Researcher: A phenylalanine on a strand marks this site on CheY, a bacterial response receiver.

The target sequence is: MDVRVMLVDDEAMVRAAVEDMFRVKGGAITTAAGGEDCLAQLEAGFRGVILMDVMMPRMNGWATIREIVRRGLYEGNIIIMLTGIGEPDSQMEGLQEYVSDFLAKPIDPRQLYEAVQHYRLLLAEEAAPHV

The starting antibody Fv is: VH: QVQLVQSGAEVKKPGSSVKVSCKASGYTGRFDQIHWVRQAPGQGLEWIGYIIIRVGRTEYNQKFKDKATITADESTNTAYMELSSLRSEDTAVYYCARGPPYFDYWGQGTLVTVSS VL: DIQMTQSPSTLSASVGDRVTITCSASSSVSFVHWYQQKPGKAPKLLIYTTSKLQSGVPARFSGSGSGTEFTLTISSLQPDDFATYYCHQYYPSSTTFGQGTKVEVK

The two are predicted to dock like this:
């Protein structure tokens, strides 16, 4: 089963670099330019592994997760936060259960790919009947 | 609040086995991992492995792959670790802990003593 | 597997001292987490994702670092801080602790 991946990041160069990284490995990802774009794609049916940047204008990563939960869009997804060392996380209160992992910025391609593949496997296993 | 409650201390003879439980209560995330960590007397922390209760997936430290078997019961939200072919070197406190990516909640520990 | 090496293994200090504990990884890691353990007790999370204080942890604790080198600092040691400290790294396929640093009364 080919579990999809979305990167939510407001920086076009970051989105392009991550897209290239996955293309080299023979895969592809979807990108969202911010929280509102992420929500629109979830409402249109995207489910999969979501790489969520914390610092985004207008709607940051934590605010986006809060809206995902409020709208009932969380089920079927795994959320991994992309955070810089020293970034504030005071807005994380009450959202800890919806975040499966954290990855450091600047993004290490090997660490990113390994984490994504792990969580893709978990989503595939959750969807499959157990024998 | 999340709590991890472990089964009580065990005294075992060499060659026997023991099964330690770790019951999670309170809210746990959909893919939370229950990790097992060993601490021999006077020694540091040593990771054994984990289970993701929701899907039954396990990972093991290679050192413990033939010593420990980690299982779970999703209906009771309980993880188990069975240690086989016990030897005196297996005497330790065994903790369970919740992650990922860090261990914010720990069980109280279960002392397993292996003596003749 | 990534090895985590702490320095020093044992540290003698007095109340009021600034204490620094280092953790070196055998290859680059995203984050390091720090735990405090007192005798007969389970470890307690102090710092997660390298620099963030867990709820209820005093502000005298701080963490920093990146790549392969990380530090835990206690700005002014208090009597409650005599304990053993562990660094920790997590990946889904491999997770490891440092060997520990015991901070004891000088």

Modeller: Every structure, gain, loss and tie here is computed rather than measured. Numbering is sequential along each chain, and residues without a chain name are the target's. Each variant builds on the best design so far, the template.

Researcher: Heavy-chain G29 grazes E97, and light-chain F31 covers T83, I85 and F102 through A104. Say whether heavy-chain G29->S/light-chain F31->T raises predicted binding.

Modeller: It doesn't; modelled binding is about flat. Serine grazes E97 and S100, while threonine packs only against A104. New hydrogen bonds from light-chain S30 and K52 may compensate.

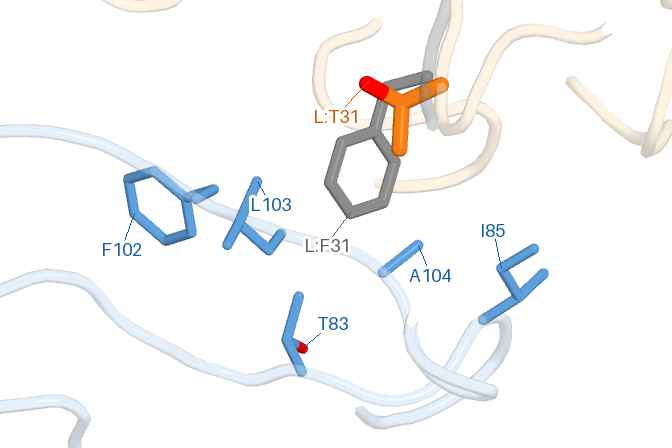
Light-chain F31->T, old side chain gray and new orange, with target T83, I85, F102 and A104 in blue. These views use one predicted model apiece and draw its polar contacts as dashes; the text counts only contacts that most of the models share.

Researcher: Heavy-chain Y27 rests against E97 and hydrogen-bonds to it. Is Y27->K expected to enhance or reduce affinity?

Modeller: Expected to do neither. Lysine forms a salt bridge with E97, perhaps an even trade.

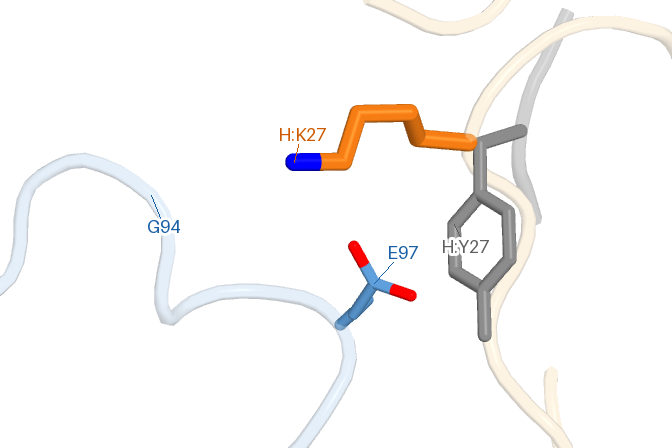
Heavy-chain Y27->K with target G94 and E97.

Researcher: Heavy-chain V55 leans on E126, as heavy-chain Y27 does on E97. Will the target be bound less tightly after Y27->N/V55->T?

Modeller: No, about equally tightly in the prediction. Asparagine only brushes E97 and threonine lets go, suggesting both original contacts are dispensable.

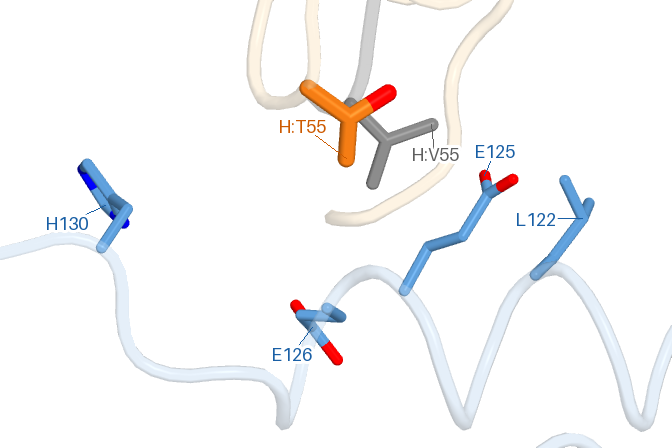
Heavy-chain V55->T with target L122, E125 and E126.

Researcher: Light-chain Y91 packs against Q111 and hydrogen-bonds to it. What's Y91->S likely to do to binding?

Modeller: Enhance it, the prediction says, so this becomes the template. Serine has no lasting target contact, and the contacts don't explain the gain.

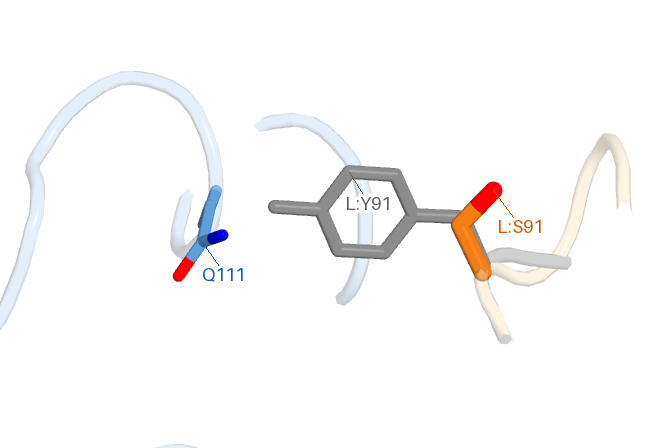
Light-chain Y91->S with target Q111.

Researcher: Light-chain Y48, in the framework, hydrogen-bonds to D89. Say whether Y48->R raises predicted binding.

Modeller: It doesn't; it lowers it. Arginine pairs with E93 and the antibody docks differently, possibly fitting less well overall.

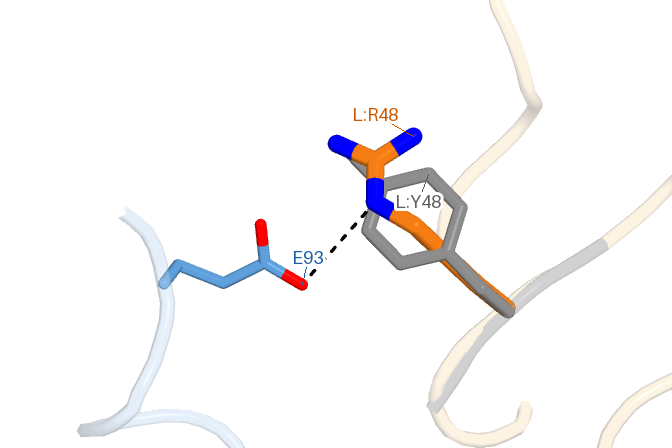
Light-chain Y48->R with target E93, the old binder overlaid on the new pose.

Researcher: Heavy-chain G29 grazes E97, heavy-chain F31 lies against I78, L122 and E126, and heavy-chain R54 salt-bridges E126. Is G29->Q/F31->L/R54->A expected to enhance or reduce affinity?

Modeller: Expected to reduce it. Glutamine hydrogen-bonds to E97's backbone, but leucine misses L122 and alanine drops the salt bridge. Either loss could contribute.

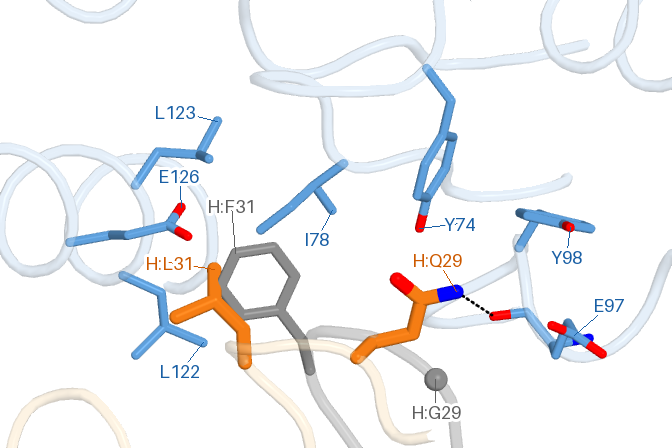
Heavy-chain F31->L/G29->Q with target I78, E97, L122 and E126.

Researcher: Heavy-chain R54 pairs with E126, and light-chain S51 skims I85 and G86. Will binding be looser after heavy-chain R54->I/light-chain S51->E?

Modeller: Yes, it's predicted to be looser. The pose shifts, isoleucine meets L122, and glutamate finds no steady partner. Losing the salt bridge may matter again, though it isn't isolated.

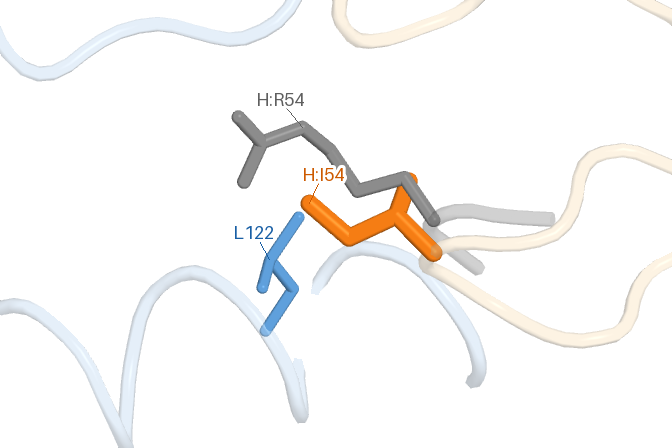
Heavy-chain R54->I with target L122, the old binder overlaid on the new pose.

Researcher: Heavy-chain Q33 just reaches H118. What's Q33->E likely to do?

Modeller: Likely diminish modelled binding. Glutamate still brushes H118, while heavy-chain R30 swaps Y74 for E75. Extra negative charge may suit this acidic surface poorly.

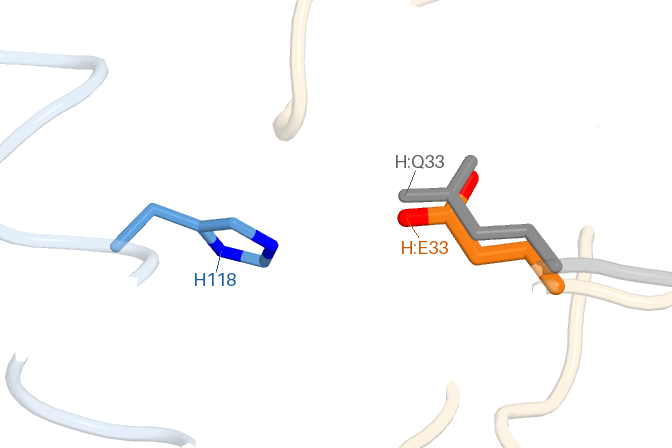
Heavy-chain Q33->E with target H118.

Researcher: Heavy-chain Y27 rests on E97. Say whether Y27->T raises predicted binding.

Modeller: It doesn't; computed binding is roughly level. Threonine hardly reaches E97, again suggesting a tolerant position.

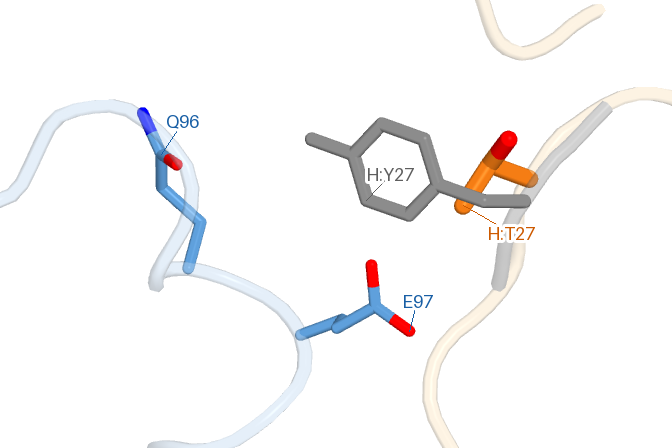
Heavy-chain Y27->T with target Q96 and E97.

Researcher: Heavy-chain G29 and Y50 graze E97 and H118 respectively; light-chain F31 covers T83 and F102 through A104. Is heavy-chain G29->F/heavy-chain Y50->F/light-chain F31->R expected to enhance or reduce affinity?

Modeller: Expected to reduce it greatly. No reliable pose emerges, so contacts can't explain it. Arginine against that hydrophobic strand is one suspect.

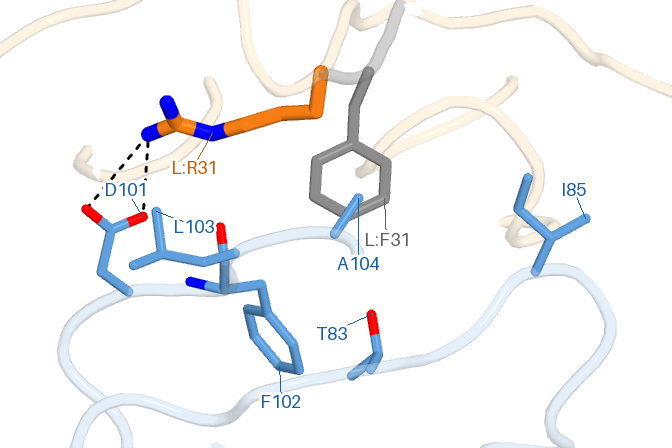
Light-chain F31->R with target T83, F102, L103 and A104.

Researcher: Heavy-chain G29 skims E97, heavy-chain F31 meets I78, L122 and E126, and light-chain S30 hydrogen-bonds to Q111. Will binding be looser after heavy-chain G29->R/heavy-chain F31->Y/light-chain S30->N?

Modeller: No, it's predicted to be tighter, and this becomes the template. Arginine lies along E97 and hydrogen-bonds to V99's backbone. Tyrosine keeps the ring's packing, adds L123 and hydrogen-bonds to E126. Asparagine touches L103 and bonds to the backbone of F102 and A104. Adding polar bonds while preserving packing plausibly helps, but no single mutation can take the credit.

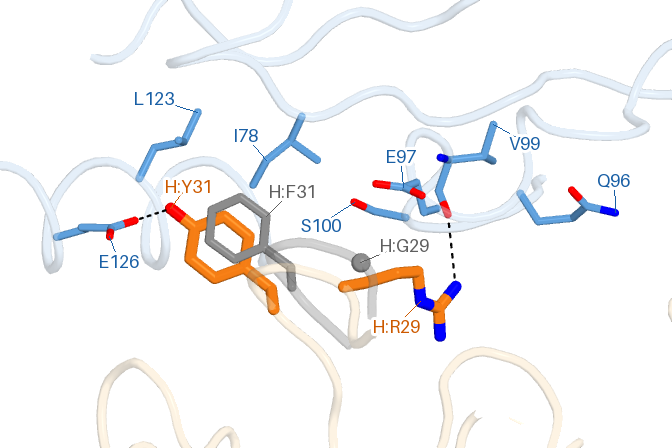
Heavy-chain F31->Y/G29->R with target I78, E97, V99, L123 and E126.

Researcher: Heavy-chain R57 lies on L121 and salt-bridges E125; light-chain Y90 brushes D101 and Y119. What's heavy-chain R57->G/light-chain Y90->Q likely to do?

Modeller: Likely diminish modelled binding sharply. Neither replacement holds a contact. Glycine offers neither arginine's charge nor its long hydrocarbon stem, though losing the tyrosine may also matter.

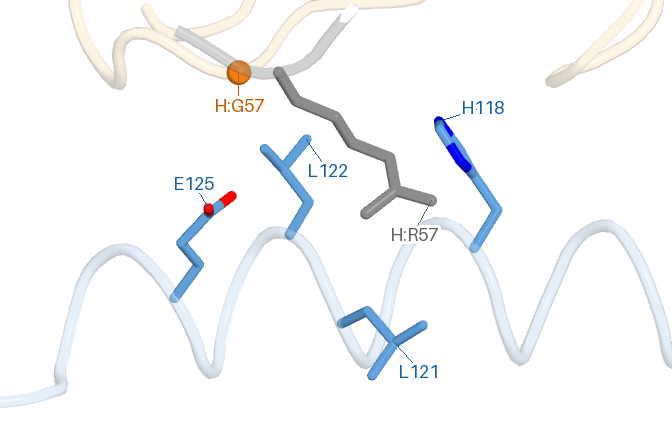
Heavy-chain R57->G with target L121, L122 and E125.

Researcher: Heavy-chain P101 sits against F102, and light-chain Y90 skims D101 and Y119. Say whether heavy-chain P101->F/light-chain Y90->H raises predicted binding.

Modeller: It doesn't; it lowers it greatly. Phenylalanine spans S100 through F102 and histidine hydrogen-bonds to D101, but heavy-chain R29 loses its V99 bond. Replacing rigid proline with a bulky ring may unsettle its neighbours.

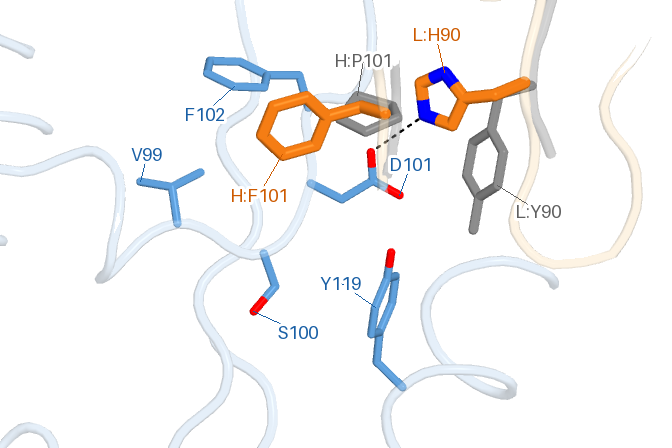
Heavy-chain P101->F/light-chain Y90->H with target S100, D101, F102 and Y119.

Researcher: Light-chain F31 covers T83 and the F102 strand; light-chain Y48 bonds to D89 and rests on M92. Is F31->Y/Y48->S expected to enhance or reduce affinity?

Modeller: Expected to reduce it severely. The new tyrosine hydrogen-bonds to T83 and A104's backbone, but serine reaches neither D89 nor M92, a loss that may outweigh those bonds.

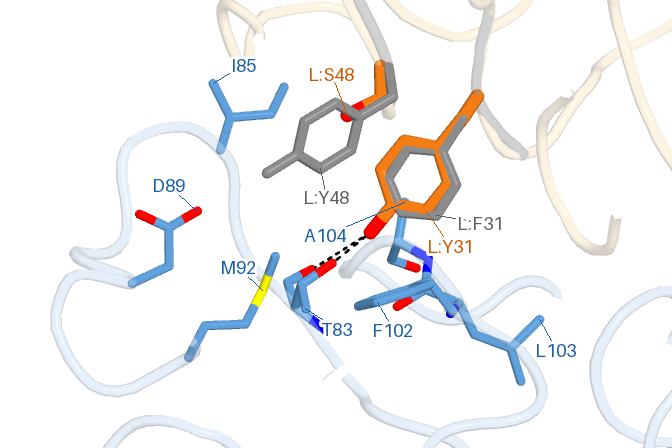
Light-chain F31->Y/Y48->S with target T83, D89, M92 and A104.

Researcher: Light-chain Y48 holds D89 and M92, light-chain Y90 grazes D101 and Y119, and light-chain P92 abuts E114 and H118. Will binding be looser after Y48->I/Y90->M/P92->G?

Modeller: Yes, far looser in the prediction. Isoleucine and glycine make only glancing contacts, methionine none that last, and heavy-chain R54 loses E126. The losses probably add up.

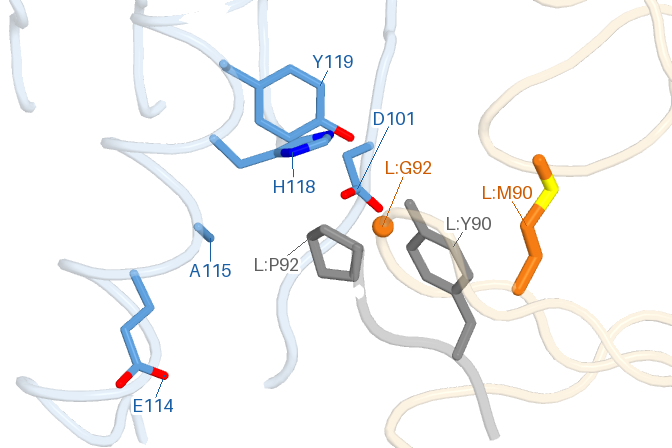
Light-chain P92->G/Y90->M with target D101, E114, H118 and Y119.

Researcher: Heavy-chain P100 skims S100 and Y119, light-chain Y48 holds D89 and M92, and light-chain P92 meets E114 and H118. What's heavy-chain P100->S/light-chain Y48->I/light-chain P92->L likely to do?

Modeller: Likely diminish modelled binding. Serine bonds to the target's S100 backbone and leucine lies against H118 and Y119. Isoleucine can't keep the D89 bond, however, and removing the prolines may loosen the loops.

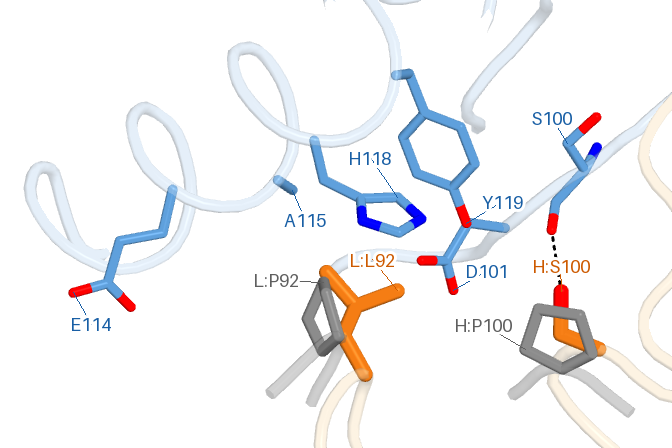
Light-chain P92->L/heavy-chain P100->S with target S100, E114, H118 and Y119.

Researcher: Heavy-chain I52 touches L122, and light-chain Y48 holds D89 and M92. Say whether heavy-chain I52->V/light-chain Y48->R raises predicted binding.

Modeller: It does, and both mutations carry forward. Valine keeps L122, arginine salt-bridges D89, and heavy-chain Y27 gains Q96. Alone on an earlier template, the same arginine pairs with E93 and fares worse, so its effect seems to depend on context, possibly including the valine.

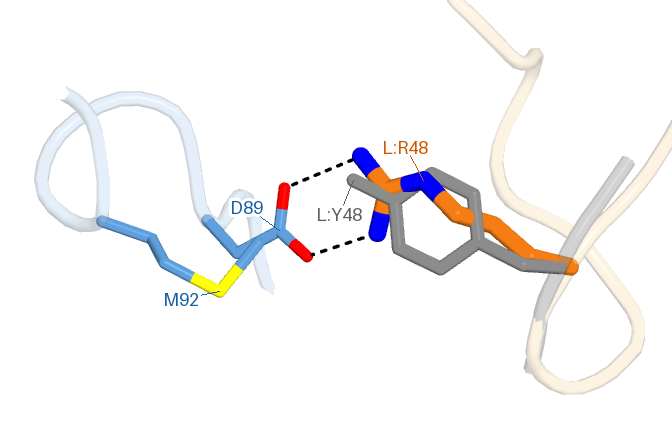
Light-chain Y48->R with target D89 and M92.

Researcher: Which design is best overall?

Modeller: That last variant, predicted to bind far better than the start. It carries heavy-chain G29->R/F31->Y/I52->V and light-chain S30->N/Y48->R/Y91->S.

Its sequence is: VH: QVQLVQSGAEVKKPGSSVKVSCKASGYTRRYDQIHWVRQAPGQGLEWIGYIVIRVGRTEYNQKFKDKATITADESTNTAYMELSSLRSEDTAVYYCARGPPYFDYWGQGTLVTVSS VL: DIQMTQSPSTLSASVGDRVTITCSASSSVNFVHWYQQKPGKAPKLLIRTTSKLQSGVPARFSGSGSGTEFTLTISSLQPDDFATYYCHQYSPSSTTFGQGTKVEVK

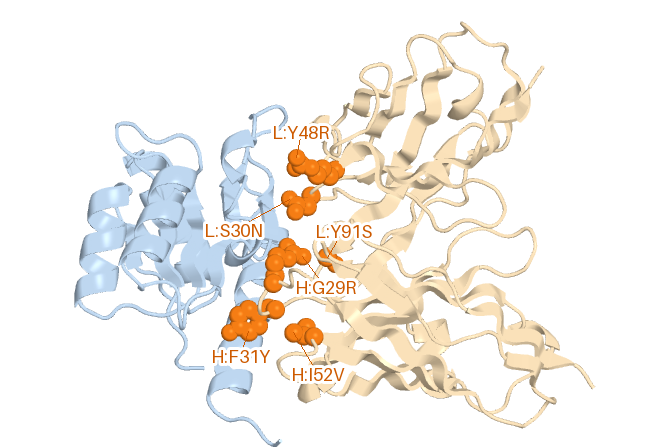
The final complex, target pale blue and binder pale orange, with side chains that differ from the start as orange spheres.

Researcher: What does this target want from a binder?

Modeller: The predictions favor hydrophobic packing bordered by positive charge. Heavy-chain P101 and light-chain F31 cover the F102 strand, whose backbone takes hydrogen bonds from light-chain N30. Around L122, they favor an aromatic at heavy-chain 31 and a branched aliphatic at heavy-chain 52. Heavy-chain R30, R54 and R57 meet the acidic patch of E75, E125 and E126, while light-chain 48 should offer D89 a hydrogen bond or salt bridge. Heavy-chain 27 is tolerant, and serine beats tyrosine at light-chain 91.

They disfavor adding glutamates, removing those salt-bridging arginines at heavy-chain 54 and 57, and replacing light-chain Y90 or the interface prolines, though most of that evidence comes from combined mutations.